Engineer: The target is the crossover junction endodeoxyribonuclease RusA from Fastidiosibacteraceae: MQYAFTTDYPPSVNNLYVTTKSGKKCLSKRHVKFRNQLYFDAVEQCGRVIKPITGDAKLIVLLSPPDNRVRDVDNALKSLFDGIKKARMINDDSQIKTLYVRMLAKKRGGSCSVKIKAIGASEHD

The starting antibody Fv, numbered sequentially along each chain: VH: EVKLVESEGGLVQPGSSMKFSCTASGFTFSNYNMAWVRQVPGKGLEWVANIYKDDNGADYLDSLKSRFIISRDNAKNILYLQMSSLKSEDTATYYCARGGKSLVLDYWGQGTTLTVSS VL: DIVMTQSQKFMSTSVGDRVSVTCKASQNIYKFLAWYQQKPGQSPKALIYSASKRFSGVPDRFTGSGSGTDFTLTINNVQSEDLAYFCQQRNPGPLTFGGGTKLEIK

In silico complex, binder last:
Amino acid sequence: MQYAFTTDYPPSVNNLYVTTKSGKKCLSKRHVKFRNQLYFDAVEQCGRVIKPITGDAKLIVLLSPPDNRVRDVDNALKSLFDGIKKARMINDDSQIKTLYVRMLAKKRGGSCSVKIKAIGASEHD
Amino acid sequence: EVKLVESEGGLVQPGSSMKFSCTASGFTFSNYNMAWVRQVPGKGLEWVANIYKDDNGADYLDSLKSRFIISRDNAKNILYLQMSSLKSEDTATYYCARGGKSLVLDYWGQGTTLTVSS
Amino acid sequence: DIVMTQSQKFMSTSVGDRVSVTCKASQNIYKFLAWYQQKPGQSPKALIYSASKRFSGVPDRFTGSGSGTDFTLTINNVQSEDLAYFCQQRNPGPLTFGGGTKLEIK
């Protein structure tokens, strides 16, 4: 079982939450928008009913940043993992046993290519 | 252009088995998800099953999962629906359909009628 | 499972009218809604995907709108062959259809 799709460049973990005037932490509008867009892109592009991978999973991420600013490869991962979990491709982040992430050349508007798949006996290679 | 032709339907008794086929032409069959949808006369549409292009995985309406099997032969461009332990409520017109983006069914066959009656 | 409700089973109208067919999902389906037309004795024909996008060859008199749980198919310039319309959701969960809305042309 696998899902492959392209979505928006994930927002940085540094902006994940905002604090309300009452002191309550809420997920930022930017992250809510990203989660909704990720879900829409996954459904539109995968062409199948999304069902959680119930076992261990491999995740491949190709990041095309929107500009030439210096970026840490891992700053986008928390938002991406949250989006994948919210889209119900996995039940828990701990299922991700193999992660490949690569920063590519910039692309106007930025993008993120995602492939997630179940792992089995072939992982013993 | 795109053409989907279901095999001939029939009248069978409860408990019987039957297999429908759907011959596809005018497109690269192996590149598309495929589905079966049924319609009881005078009622709405009910999705039966779909089969994915990538891994030939299948999804079924839960109530049919133990009795119906969807399969495909990409070399012959044929979609199949094997139906067993048929019941009177399985009486319907069955449509072969091609999954477009997001599995929206963009092309449909003419339909084939199954009647399950004592 | 997500229940798709088309509350009006029948709608009376006349050729040339503008009608709106509604569809309500039992939970948020974002914009993952399609509309189908079915004429008597024919198989369904896809009209709209992703709530508002027309399939190729579909006249612009068909307009889809809505998101979340409430969706509308607007039919301008109703014609004598416009008969039955079904909504369908794909996600989340198994593919389900609305019960359909039949136009009675007078």

Analyst: All structures and binding outcomes here are computed, and none is an experimental measurement.

Engineer: Heavy-chain Tyr52 rests against target Arg48 and hydrogen-bonds to the target's Val49 backbone. What does p.Tyr52Phe do?

Analyst: Predicted affinity decreases, and no reliable pose emerges. Phenylalanine keeps the ring but lacks the hydroxyl, which suggests that the hydrogen bond matters.

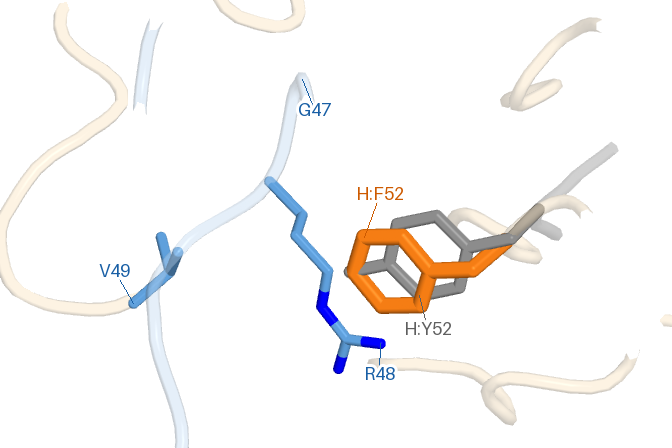
Heavy-chain p.Tyr52Phe by target Arg48 and Val49, with the old side chain gray, the new one orange and target residues blue. Throughout, dashed lines are the polar contacts of just the one model drawn; only those that persist from model to model count as bonds in the text.

Engineer: Heavy-chain Asn33 hydrogen-bonds to the backbone of target Gly47. How about p.Asn33Leu?

Analyst: It is a poorer predicted binder, with an uncertain placement. Leucine is similar in size but probably leaves that exposed loop backbone without a polar partner.

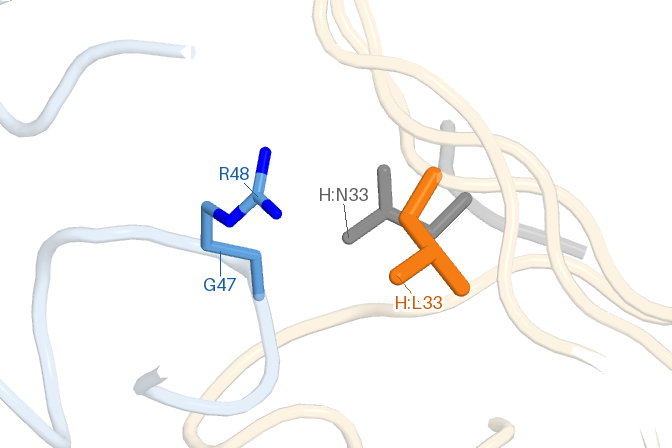
Heavy-chain p.Asn33Leu by target Gly47 and Arg48.

Engineer: Take light-chain p.Lys31Met, p.Phe32Leu and p.Arg90Ser together. Lys31 has no lasting contact, Phe32 lies against target Tyr39, Phe40, Val43 and Glu44, and Arg90 grazes target Gly47, Arg48 and Val49.

Analyst: The set is predicted to boost binding and becomes the incumbent. Met31 reaches target Phe40, Leu32 keeps the old contacts except Glu44, and Ser90 skims target Val43 and Val49. Light-chain Asn91 trades a hydrogen bond with target Tyr39 for bonds to the target's Arg48 and Ile50 backbone. Nonpolar side chains plausibly suit this hydrophobic helix face, but no single edit can take the credit.

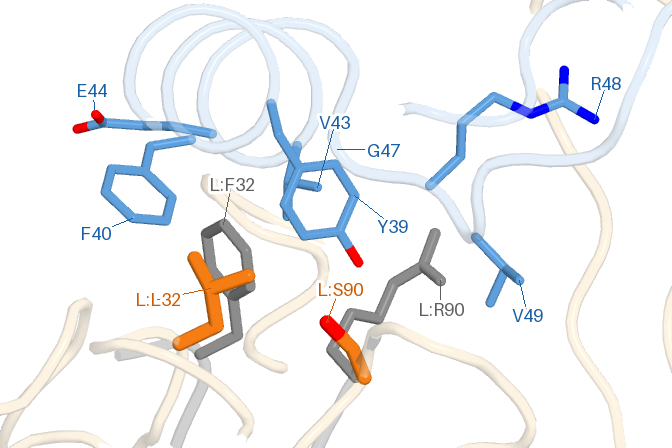
Light-chain p.Phe32Leu and p.Arg90Ser by target Tyr39, Phe40, Val43 and Arg48.

Engineer: Besides those backbone bonds, light-chain Asn91 touches target Val43. What comes of p.Asn91Phe?

Analyst: It is predicted to be severely damaging, and the pose cannot be trusted. A bulky ring presumably cannot stand in for the amide's hydrogen bonds.

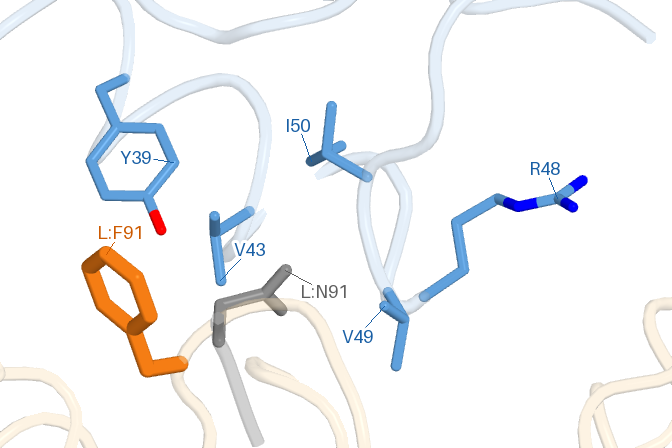
Light-chain p.Asn91Phe, overlaid on the earlier design's pose, by target Val43, Arg48 and Ile50.

Engineer: Light-chain Tyr30 sits against target Asn36 and Tyr39. How does p.Tyr30Leu fare?

Analyst: Predicted affinity increases, so this candidate is the new incumbent. Leucine touches the same residues. The ring seems dispensable, though the contacts don't explain the gain.

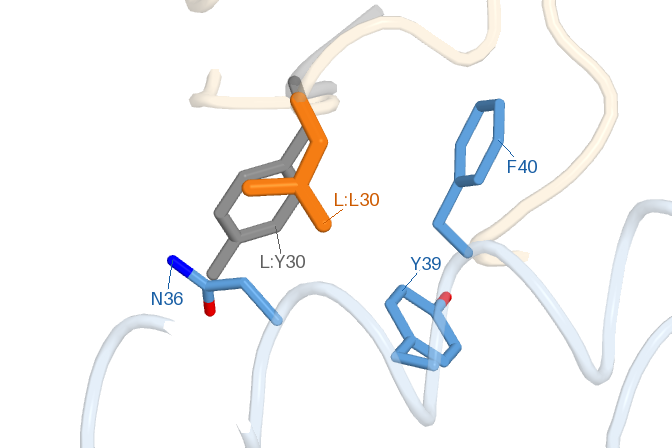
Light-chain p.Tyr30Leu by target Asn36 and Tyr39.

Engineer: Heavy-chain Ser102 shares a backbone-to-backbone hydrogen bond with target Glu44. What about p.Ser102Pro?

Analyst: That is predicted to be harmful. Proline still touches Glu44, but the bond disappears, probably because proline has no backbone NH. Heavy-chain Lys101 loses target Glu44, and light-chain Ser50 loses target Phe40 and Glu44, while light-chain Pro92 picks up target Arg88.

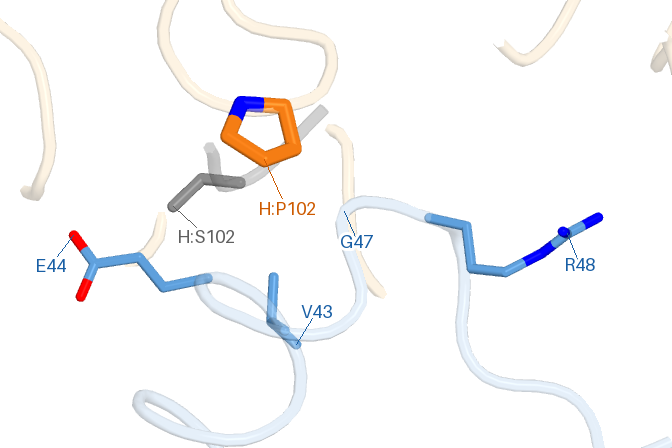
Heavy-chain p.Ser102Pro by target Val43 and Glu44.

Engineer: Suppose heavy-chain p.Tyr52Phe and p.Lys101Tyr join light-chain p.Pro92Arg. Tyr52 holds target Arg48 and Val49, Lys101 leans on target Glu44, and Pro92 brushes target Tyr39.

Analyst: This is a far poorer predicted binder, with no dependable pose. Since p.Tyr52Phe is unfavorable alone, it likely contributes, but the other edits' shares are unknown.

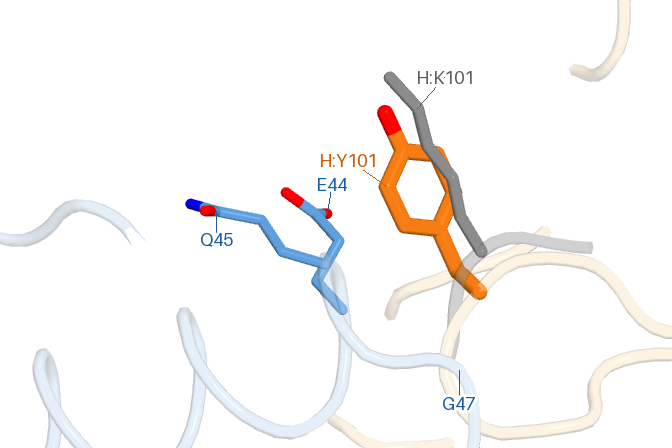
Heavy-chain p.Lys101Tyr, overlaid on the earlier design's pose, by target Glu44, Gln45 and Gly47.

Engineer: Heavy-chain Gly57 makes no consistent target contact. What happens with p.Gly57Asp?

Analyst: The edit is predicted to be advantageous and joins the incumbent. Asp57 forms salt bridges with target Arg48 and Lys51, while heavy-chain Asp55 gives up its bridge to Arg48. A carboxylate within reach of both positive charges probably outweighs that loss.

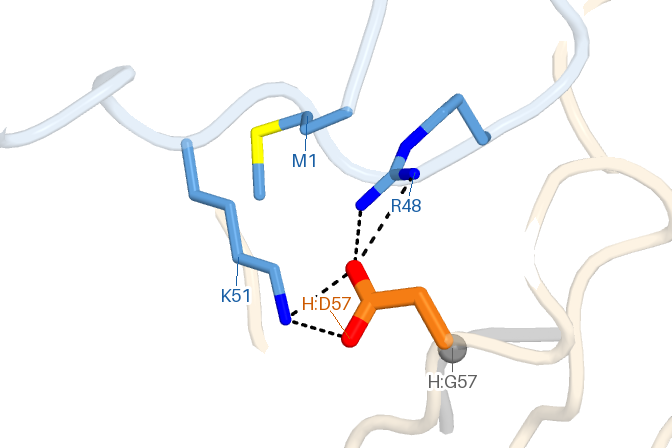
Heavy-chain p.Gly57Asp by target Met1, Arg48 and Lys51.

Engineer: Consider heavy-chain p.Ser102Gly with light-chain p.Asn91Phe and p.Gly93Arg. Ser102 bonds to target Glu44, and Gly93 grazes target Val49. Asn91 now touches target Val43 and Val49 and bonds to the target's Arg48 and Ile50 backbone.

Analyst: The combination is predicted to be tolerated, with no real gain, so the incumbent stays. Gly102 keeps the backbone bond. Phe91 instead lies against target Tyr39 and bonds to it through its own backbone, while light-chain Leu30 loses that residue. Arg93 and heavy-chain Asp59 and Leu103 all settle against target Val49, which may offset Asn91's lost bonds.

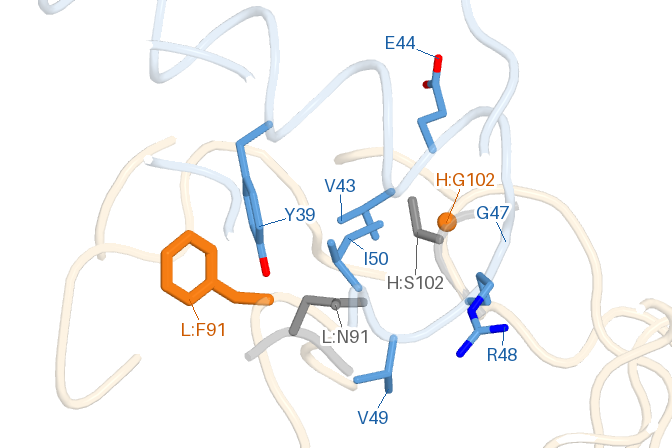
Light-chain p.Asn91Phe and heavy-chain p.Ser102Gly by target Tyr39, Glu44 and Val49.

Engineer: And light-chain p.Asn91Phe alone on this incumbent, where Asn91 has those same contacts?

Analyst: It is predicted to diminish binding. Phe91 touches only target Tyr39. Heavy-chain Leu103 gains target Val49, but light-chain Leu30 loses target Tyr39 and heavy-chain Lys101 loses target Glu44. This suggests that the accompanying edits compensate for the ring in the previous candidate.

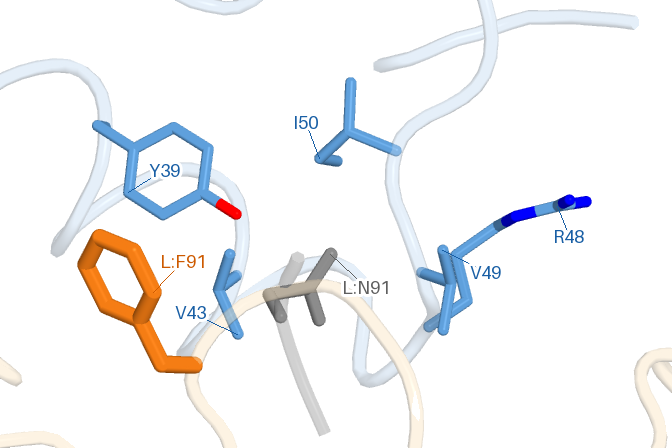
Light-chain p.Asn91Phe by target Tyr39, Arg48 and Ile50.

Engineer: Light-chain Phe55 has no regular contact with the target. What does p.Phe55Leu bring?

Analyst: Predicted affinity is essentially unchanged, and the edit is not kept. Leu55 also stays clear of the target. Contacts shuffle elsewhere, apparently evening out: light-chain Asn91 gains target Tyr39 but loses its bond to target Ile50, light-chain Leu30 loses Tyr39, and heavy-chain Leu103 gains target Val49.

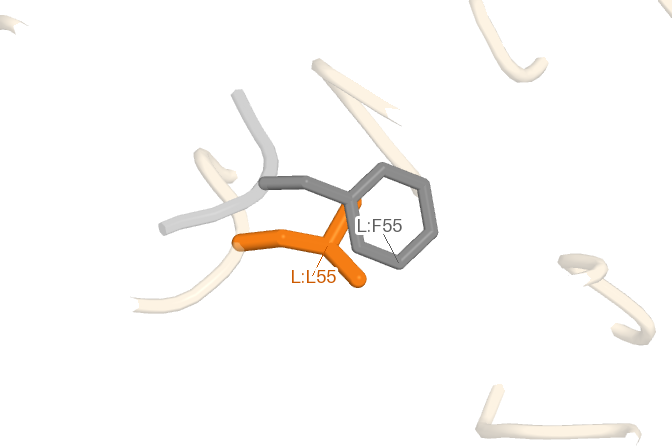
Light-chain p.Phe55Leu, with no target residue near enough to draw.

Engineer: Heavy-chain Leu105 also lacks a steady target contact. How does p.Leu105Met do?

Analyst: Predicted affinity decreases. Met105 doesn't engage the target either, so the effect is probably indirect, through loop shape. Light-chain Asn91 loses target Val43 and its bond to target Arg48, and heavy-chain Lys101 loses target Glu44. New contacts with target Val49 and Tyr39 apparently don't compensate.

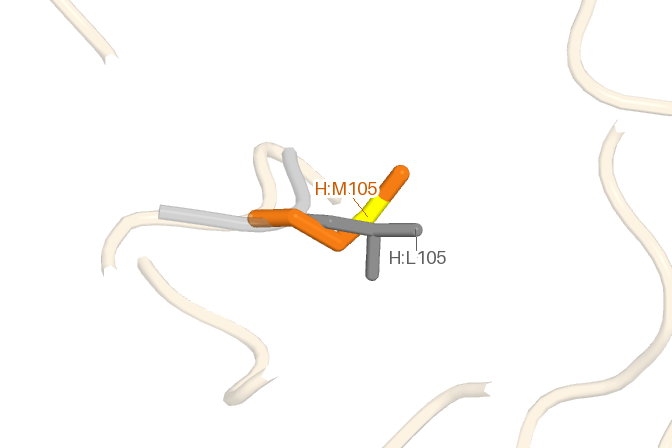
Heavy-chain p.Leu105Met, with no target residue near enough to draw.

Engineer: Heavy-chain Leu103 lies against target Gly47 and Arg48. What about p.Leu103Val?

Analyst: It makes a poorer predicted binder. Valine keeps those contacts, but heavy-chain Tyr52 loses its bond to target Val49, and light-chain Asn91 loses target Val43 and its bond to Arg48. The shorter side chain may seat the target loop differently.

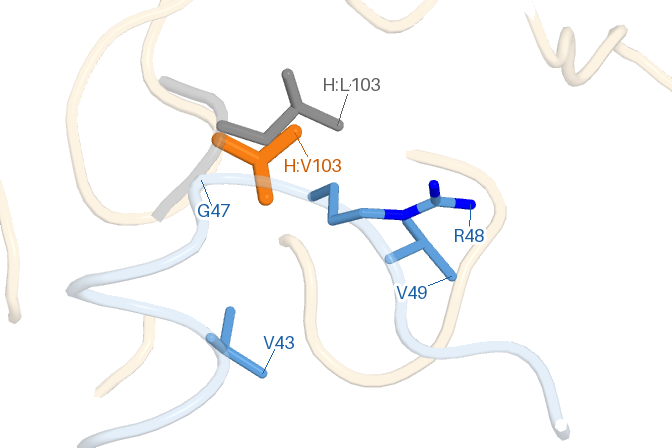
Heavy-chain p.Leu103Val by target Gly47, Arg48 and Val49.

Engineer: Take heavy-chain p.Gly100Leu and p.Ser102Gly with light-chain p.Pro92Gly. Gly100 skims target Gly47, Ser102 bonds to target Glu44, and Pro92 brushes target Tyr39.

Analyst: Together they are predicted to diminish binding sharply. Leu100 and Gly92 make no lasting contact, and Gly102 loses the Glu44 bond, only grazing target Gly47 and Arg48. Despite some gains elsewhere, heavy-chain Lys101 and Leu103 also lose contacts. Glycine at 102 keeps its bond in the earlier combination, so the other edits may be reshaping the loops here.

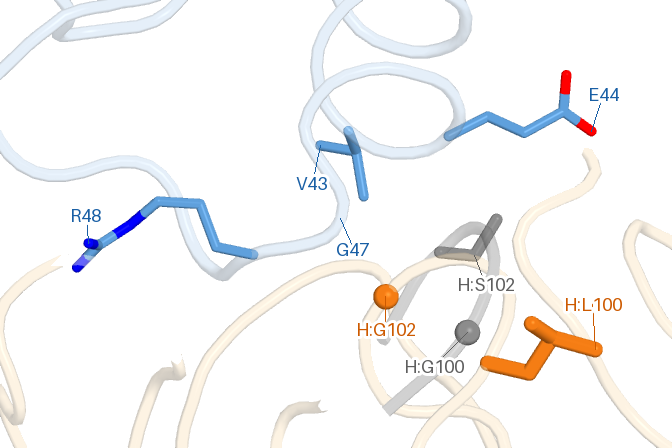
Heavy-chain p.Ser102Gly and p.Gly100Leu by target Glu44, Gly47 and Arg48.

Engineer: Heavy-chain Ser102 has that backbone bond to target Glu44. What follows from p.Ser102Asn?

Analyst: It is predicted to be very harmful. Asn102 loses the bond and rests on target Val43. Heavy-chain Leu103 comes away from target Gly47 and Arg48, and light-chain Ser50 from target Phe40. The larger side chain probably displaces the loop.

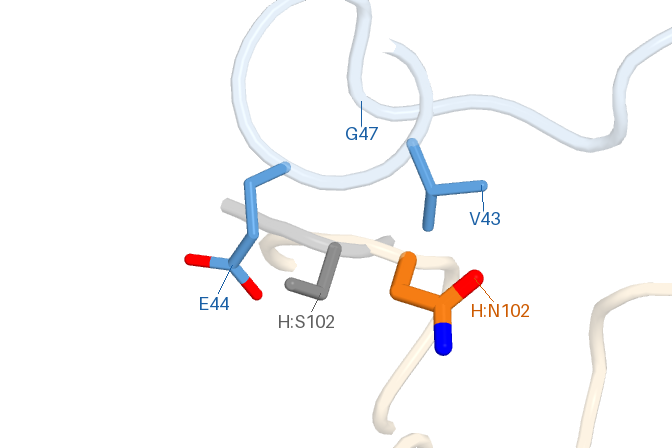
Heavy-chain p.Ser102Asn by target Val43, Glu44 and Gly47.

Engineer: Which design is best overall?

Analyst: The incumbent carrying heavy-chain p.Gly57Asp and light-chain p.Tyr30Leu, p.Lys31Met, p.Phe32Leu and p.Arg90Ser. It is a far better predicted binder than the start, with a confidently modelled interface.

Its sequence is: VH: EVKLVESEGGLVQPGSSMKFSCTASGFTFSNYNMAWVRQVPGKGLEWVANIYKDDNDADYLDSLKSRFIISRDNAKNILYLQMSSLKSEDTATYYCARGGKSLVLDYWGQGTTLTVSS VL: DIVMTQSQKFMSTSVGDRVSVTCKASQNILMLLAWYQQKPGQSPKALIYSASKRFSGVPDRFTGSGSGTDFTLTINNVQSEDLAYFCQQSNPGPLTFGGGTKLEIK

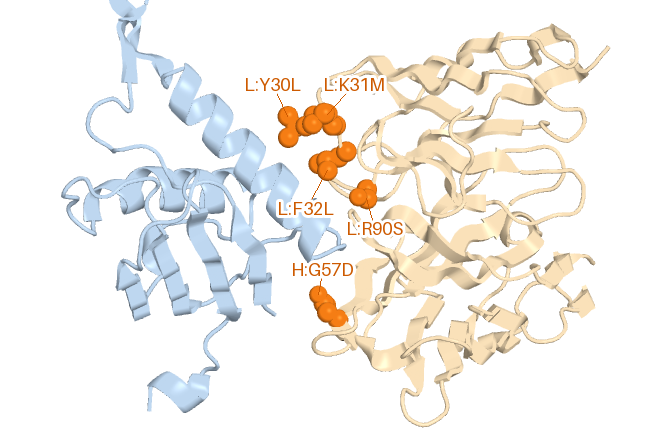
The final complex, with the target pale blue, the binder pale orange and side chains that differ from the start as orange spheres.

Engineer: What does this target want from a binder?

Analyst: On the target helix bearing Tyr39, Phe40 and Val43, the predictions favor aliphatic side chains at light-chain 30 to 32. Target Glu44 is held by light-chain Ser50 and Lys53 and heavy-chain Lys101 and Ser102.

The target loop from Gly47 to Lys51 calls for hydrogen-bonding partners for its backbone, namely heavy-chain Asn33 and Tyr52 and light-chain Asn91. Its positive charges suit aspartates at heavy-chain 57 and 59.

The predictions favor keeping leucine at heavy-chain 103 and 105 and a small residue at 102. They argue against proline or asparagine at 102, and against swapping the target loop's polar partners for purely hydrophobic side chains.